# A nanobody against an archaeal DUF3783 domain-containing protein

The target, a DUF3783 domain-containing protein from Archaea: MILLIGFRDDEVERIEEVLGEEVFSVGEGGLNREVSEVLSSPRDYHGYADVGGKFLIMHEIPGERVGEIVKGVKGVVGEVIPATTTPTSLRWRLSDLLEELKKEDEYFRSLRSPPNTS

The starting binder, a nanobody (VHH): EVQLVESGGGLVQTGGSLRLSCTASGSIASINVMGWYRQVPGTQYELVAGIRGDYRTIYEDSVKGRFTISRDNAKNTLYLQMNSLKPEDTGMYYCAGVRPSDGEWSWGQGTQVTVSS

The predicted pose of the binder on its target:
């Protein structure tokens, strides 16, 4: 299952076309829910959320397919913060997971400019 | 604080291979963003490869296709497989990581890699 957070409707439609499979756009009503709850009823949380970025959450996706999905989404929007679900992250509130993913992405991007001090 | 210790460096001929290991004194799983850096004395540190989780990687352009970063949380180890080595790959290689929850960086002491022509 593929969740998109922070995407406009036209972007979501393009992504479905590129990937050839259904994706679920999650709105503000899903942000304070557990990730597992959103995944169980993704259409109940359909909408748009301005979360300061574009997030791609992949649940139960084969590893070789993950790379294809990320590449396809980047082809439409340029930048996305991807993640796969874990047993631990499924119990997080979606908003808390998105905040953690932002921090990870910032540190990952900062790897090219390591800190001058330990 | 997690202590990182590199191993697997050495002297190797051009075209050879080495596998670097970085073992943590604590759990490596809490350091979700990690990387390998290299330095020739008198130069700046260069990111060689980085990993987020076990699925998102980045490589310096000159090593792409020759080097592979990976991690094994069960063995508490980060790896760098280096193939088709060149004299330009010579340097001190450092393992580093950051815990996203508090932004704390950890660095190893380094392992020397020397590639002879």
């Amino acid at each position: 299952m593929i969740l998109l957070i922070g995407f406009r409707d036209d972007e979501v439609e393009r992504i479905e076309e590129v990937l050839g499979e259904e994706v679920f756009s999650v709105g503000e009503g899903g942000l304070n829910r557990e990730v597992s709850e959103v995944l169980s009823s993704p259409r109940d949380y359909h909408g748009y959320a301005d979360v300061g970025g574009k997030f791609l959450i992949m649940h139960e996706i084969p590893g070789e397919r993950v790379g294809e999905i990320v590449k396809g989404v980047k082809g439409v929007v340029g930048e996305v913060i991807p993640a796969t679900t874990t047993p631990t992250s499924l119990r997080w509130r979606l908003s808390d997971l998105l905040e953690e993913l932002k921090k990870e992405d910032e540190y990952f991007r900062s790897l090219r400019s390591p800190p001058n001090t330990s | 604080e997690v202590q990182l210790v590199e191993s697997g460096g050495g002297l190797v001929q051009t075209g050879g291979s080495l596998r670097l290991s970085c073992t943590a004194s604590g759990s490596i799983a809490s350091i979700n963003v990690m990387g390998w850096y290299r330095q020739v004395p008198g130069t700046q540190y260069e990111l060689v490869a980085g990993i987020r989780g076990d699925y998102r990687t980045i490589y310096e352009d000159s090593v792409k296709g020759r080097f592979t970063i990976s991690r094994d949380n069960a063995k508490n180890t980060l790896y760098l497989q280096m193939n088709s080595l060149k004299p330009e790959d010579t340097g001190m290689y450092y393992c580093a990581g950051v815990r996203p929850s508090d932004g704390e960086w950890s660095w190893g002491q380094g392992t020397q890699v020397t590639v002879s022509s």

The site centres on a target helix bearing Glu104, Tyr107, Phe108 and Leu111, flanked by a strand carrying Pro82 and a tail carrying Pro114. The binder meets it with all three CDR loops and part of its framework. Residues are numbered sequentially along each chain, not by an antibody scheme.

All structures and binding outcomes here are computed, and none has been tested by experiment. Each candidate carries substitutions in the binder and is compared with the parent, the best design so far.

## 1. G50M

Gly50, in CDR2, lightly brushes the target's Phe108 and Leu111. Predicted binding after G50M deteriorates sharply. No reliable pose emerges, which suggests that methionine cannot fit where glycine lets the helix come close.

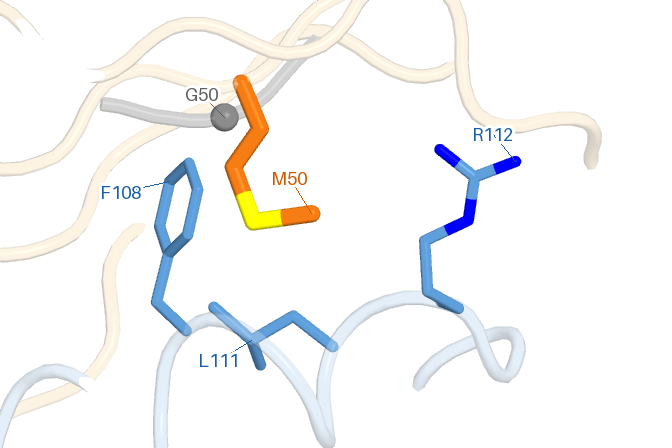
G50M beside target Phe108, Leu111 and Arg112, with the old side chain gray, the new one orange and target residues blue. Only one of the repeated predictions is pictured each time, with dashes for its possible hydrogen bonds; the discussion ignores those that don't recur across predictions.

## 2. S101K

Ser101, in CDR3, grazes the target's Glu100. Carrying S101K, the binder is essentially unchanged in predicted binding. Lysine forms no salt bridge despite the nearby acid, and a hydrogen bond gained between binder Tyr55 and the target's Pro82 backbone brings no evident benefit.

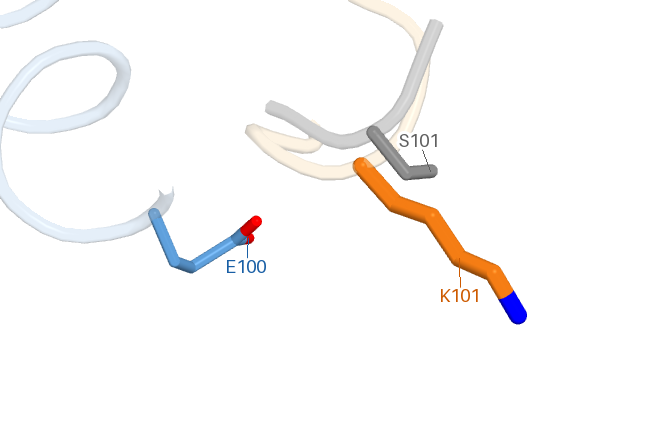
S101K with target Glu100.

## 3. T57D

Thr57, in CDR2, has marginal contact with the target's Phe108. With T57D, binding is expected to stay level with the parent. Aspartate remains equally peripheral, so its charge probably matters little.

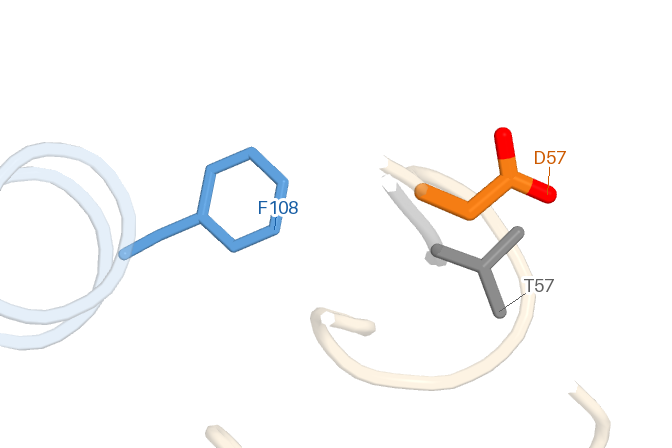
T57D with target Phe108.

## 4. Y55F

Tyr55, in CDR2, rests against the target's Ala83. Modelled binding after Y55F improves, and this candidate becomes the parent. Phenylalanine reaches the target's Val66, Pro82 and Thr84 as well as Ala83. Without a hydroxyl that is costly to bury, the ring can probably settle further into this largely nonpolar patch.

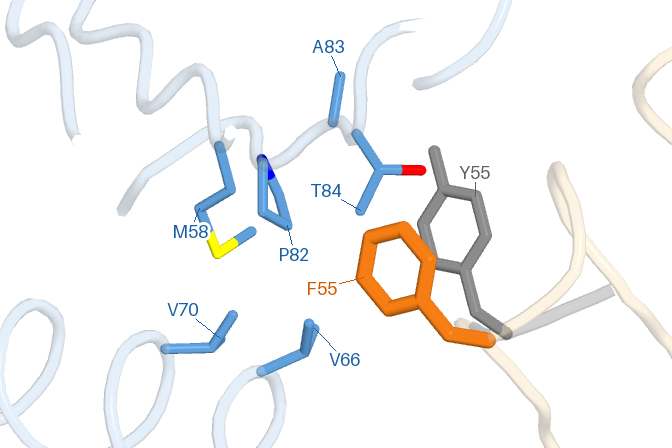
Y55F among target Met58, Val66, Val70, Pro82, Ala83 and Thr84.

## 5. D54V

Asp54, in CDR2, just reaches the target's Thr84. The D54V binder is comparable to the parent in predicted binding. Valine makes no lasting contact, apparently leaving its nonpolar surface unused.

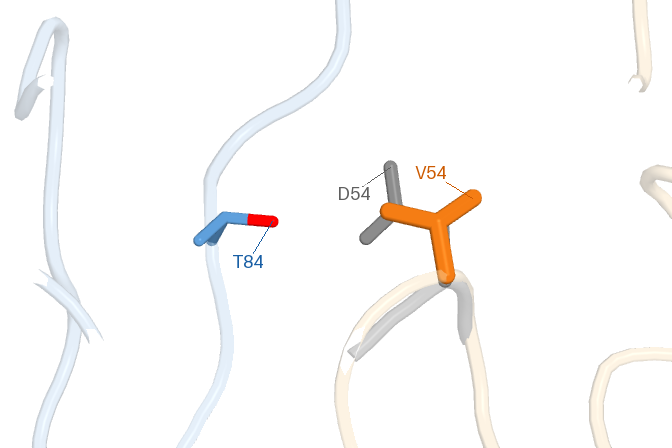
D54V with target Thr84.

## 6. P100V

Pro100, in CDR3, lies against the target's Lys103, Glu104 and Tyr107. With P100V, binding is expected to hold steady. Valine keeps these contacts and adds the target's Glu100, seemingly an even exchange of compact nonpolar residues. The parent retains proline.

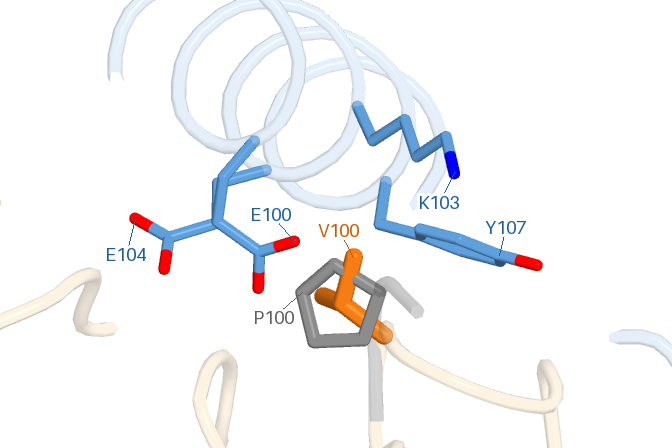
P100V beside target Glu100, Lys103, Glu104 and Tyr107.

## 7. R56Y+I58Q

In CDR2, Arg56 contacts the target's Pro82 and Phe108 and sits near the likewise positive Lys74, while Ile58 contacts the target's Phe108 and Arg112. Predicted binding after R56Y+I58Q improves greatly, and both substitutions pass into the new parent.

Tyr56 keeps the old packing, extends it to Val70 and hydrogen-bonds to Lys74. Gln58 stays against Phe108 and forms hydrogen bonds to its backbone and to Arg112. Relief of charge repulsion and better polar pairing are both plausible causes, and this candidate cannot separate them.

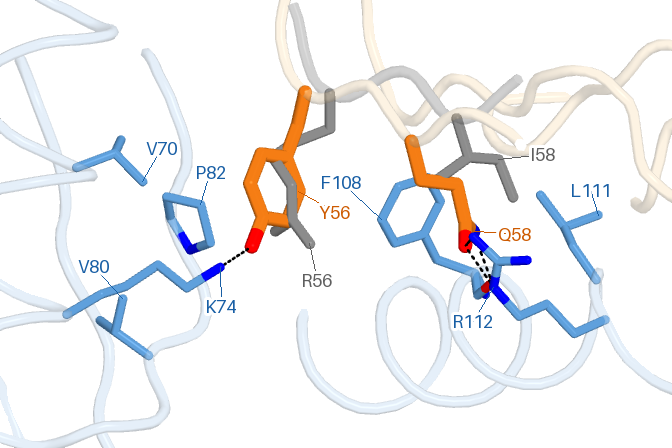
R56Y+I58Q with target Val70, Lys74, Val80, Pro82, Phe108, Leu111 and Arg112.

## 8. R52L

Arg52, in CDR2, forms a salt bridge with the target's Glu104, hydrogen-bonds to the Pro82 backbone and lies against Phe108. Carrying R52L, the binder is severely impaired in predicted binding. Leucine still touches Glu104 and Phe108 but makes neither polar link, so arginine's charged tip probably anchors the loop to both helix and strand.

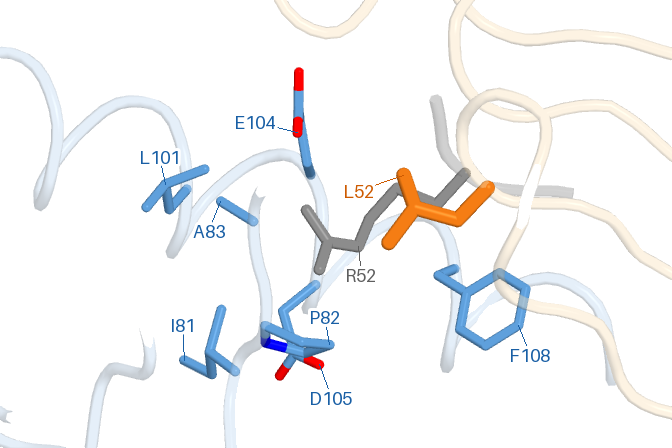
R52L among target Ile81, Pro82, Ala83, Leu101, Glu104, Asp105 and Phe108.

## 9. N32R

Asn32, in CDR1, touches and hydrogen-bonds to the target's Glu104. With N32R, binding is expected to increase, making this the parent. The hydrogen bond gives way to a salt bridge, so arginines 32 and 52 of the binder now share the same acid. Charge pairing is the likely benefit, although framework Tyr45 and Trp107 also gain contact with the target's Thr117.

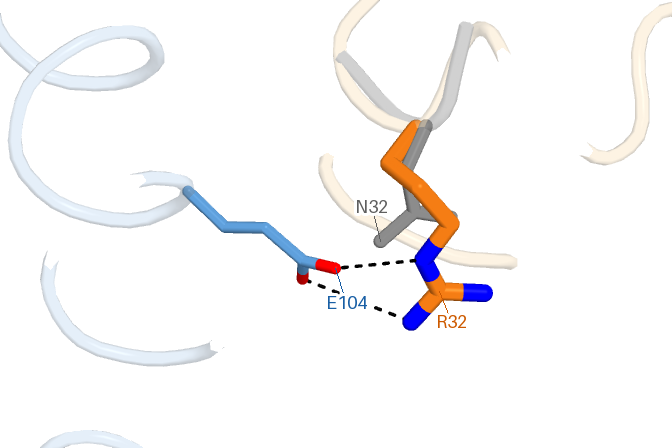
N32R with target Glu104.

## 10. P100V

In the current parent, binder Pro100 still meets the target's Lys103, Glu104 and Tyr107. Computed binding after P100V remains comparable. Valine reproduces these contacts, while binder Tyr45 loses the target's Thr117, suggesting that this outlying contact counts for little. Proline again stays.

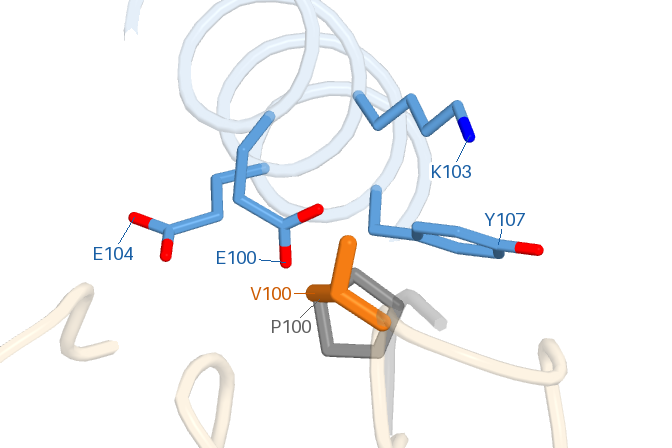
P100V with target Glu100, Lys103, Glu104 and Tyr107.

## 11. F55L

Binder Phe55 now covers the target's Met58, Val66, Pro82, Ala83 and Thr84. Carrying F55L, the binder is predicted to bind less well than the parent. Leucine keeps only Val66, and the neighbouring binder Tyr56 loses the target's Val70. Nonpolar character alone seems insufficient, as the patch appears to need a broad, flat ring.

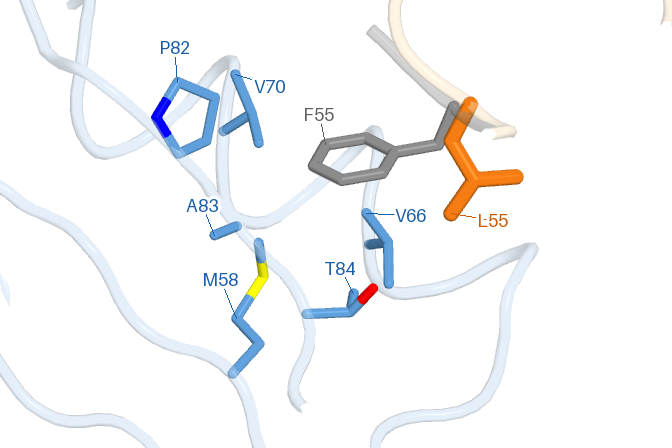
F55L among target Met58, Val66, Val70, Pro82, Ala83 and Thr84.

## 12. P100K

Binder Pro100 sits against the helix at the target's Lys103, Glu104 and Tyr107. With P100K, binding is expected to decrease. Lysine finds no stable contact. Binder Arg32 leaves Glu104 for the target's Glu100 and Tyr107, and binder Val33 also loses Glu104. A long cation near Lys103 may disturb a fit that proline and valine both preserve.

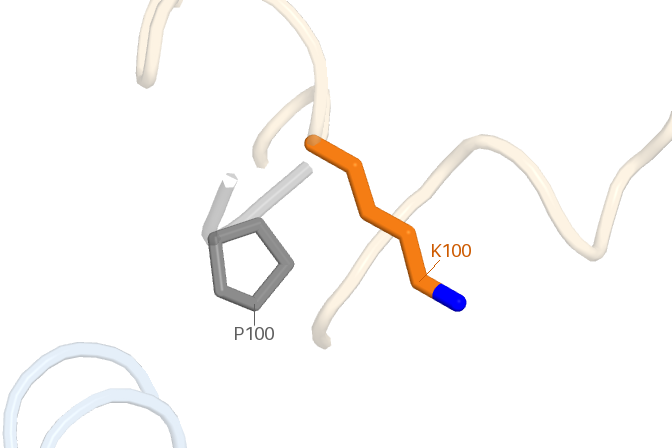
P100K, with the old binder laid onto the new pose and no target residue close enough to be drawn.

## 13. R52Q

Binder Arg52 links the target's Glu104 to the Pro82 backbone, alongside Phe108. Predicted binding after R52Q deteriorates steeply. Glutamine touches Glu104 and Phe108 but loses the salt bridge and the backbone hydrogen bond. Although polar, it is neutral and probably too short to span the same partners.

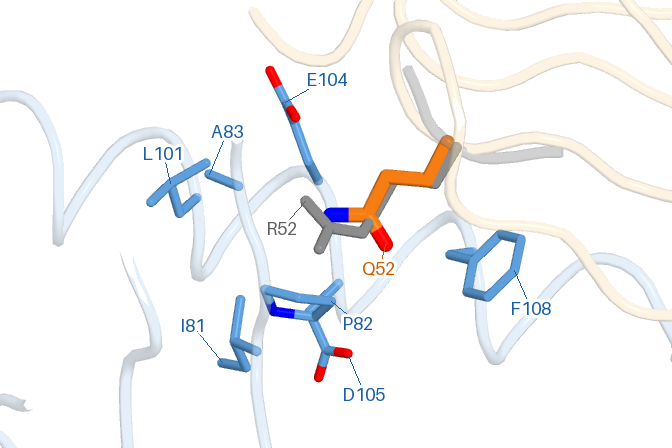
R52Q among target Ile81, Pro82, Ala83, Leu101, Glu104, Asp105 and Phe108.

## 14. V33M

Val33, in CDR1, nestles among the target's Glu104, Tyr107, Phe108 and Leu111. The V33M binder is greatly impaired in modelled binding. Methionine touches the same residues, but binder Arg32 loses its packing against Glu104 and binder Tyr56 its hydrogen bond to the target's Lys74. These changes hardly explain so large a drop, though extra bulk may push the partners out of register.

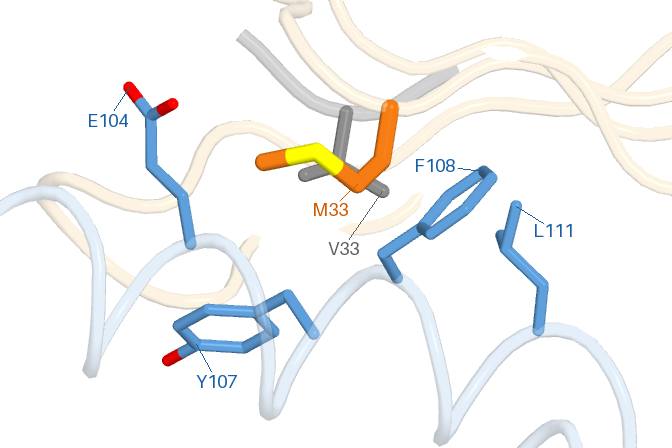
V33M among target Glu104, Tyr107, Phe108 and Leu111.

## 15. R52M+S101Q

Binder Arg52 engages the target's Pro82, Glu104 and Phe108, while binder Ser101 skims the target's Glu100. With R52M+S101Q, binding is expected to fall far below that of the parent. Met52 retains packing against Glu104 and Phe108 without the polar links, and Gln101 stays marginal. The substitutions are not tested apart, but the resemblance to R52L and R52Q points to position 52.

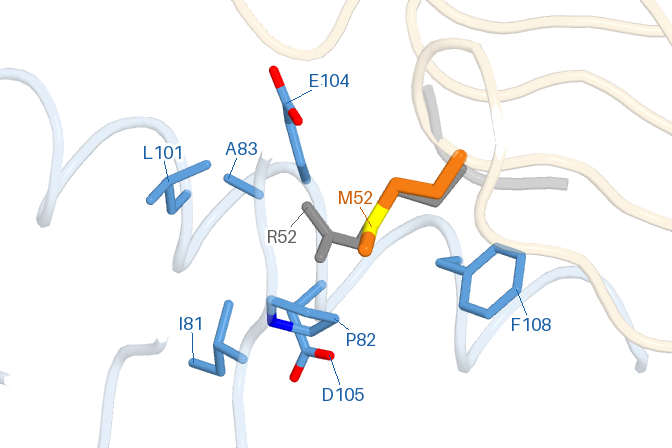
R52M among target Ile81, Pro82, Ala83, Leu101, Glu104, Asp105 and Phe108.

## 16. Y56R

Binder Tyr56 lies against the target's Val70, Pro82 and Phe108 and hydrogen-bonds to Lys74. Predicted binding after Y56R deteriorates. The restored arginine keeps only Phe108 and places its positive charge near the target's Lys74 and Arg109. Because Gln58 remains, this reversal shows that tyrosine contributes in its own right, probably through both packing and the avoidance of repulsion. The share owed to Gln58 is unresolved.

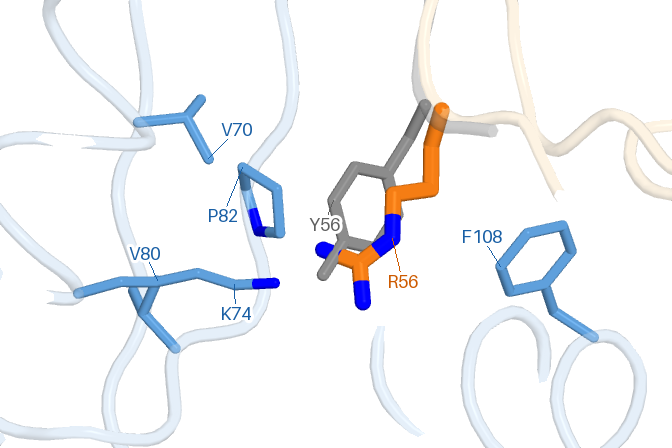
Y56R with target Val70, Lys74, Val80, Pro82 and Phe108.

## The resulting design

The best design is candidate 9, carrying N32R+Y55F+R56Y+I58Q. It is predicted to bind far better than the starting nanobody, with a confidently modelled interface.

Its sequence: EVQLVESGGGLVQTGGSLRLSCTASGSIASIRVMGWYRQVPGTQYELVAGIRGDFYTQYEDSVKGRFTISRDNAKNTLYLQMNSLKPEDTGMYYCAGVRPSDGEWSWGQGTQVTVSS

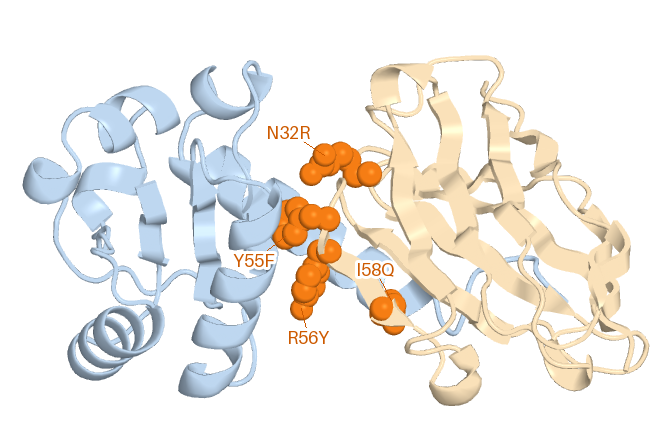
The final complex, with the target pale blue, the binder pale orange and the side chains that differ from the start as orange spheres.

## What the target asks of a binder

The predictions favor positive charge around the target's Glu104. Arginine at binder position 52, which also reaches the Pro82 backbone, appears the hardest to replace, and arginine at 32 adds to it. Beside the target's strand, they favor aromatic rings: phenylalanine at 55 for the patch around Val66 and Ala83, and tyrosine at 56 for Val70, Pro82 and Lys74. Glutamine at 58 pairs with the backbone of target Phe108, although its separate value is unknown.

Against the central helix, small residues are preferred: glycine at binder position 50, valine at 33, and proline or valine at 100. Binder Tyr37, Leu47, Trp105 and Trp107 cover the target's Leu111 and tail but are never varied. The single substitutions at peripheral binder positions 54, 57 and 101 make little difference.

The predictions argue against added bulk at 33 or 50, a neutral residue at 52, leucine in place of the ring at 55, and positive charge at 56 or 100, where the target presents lysines of its own.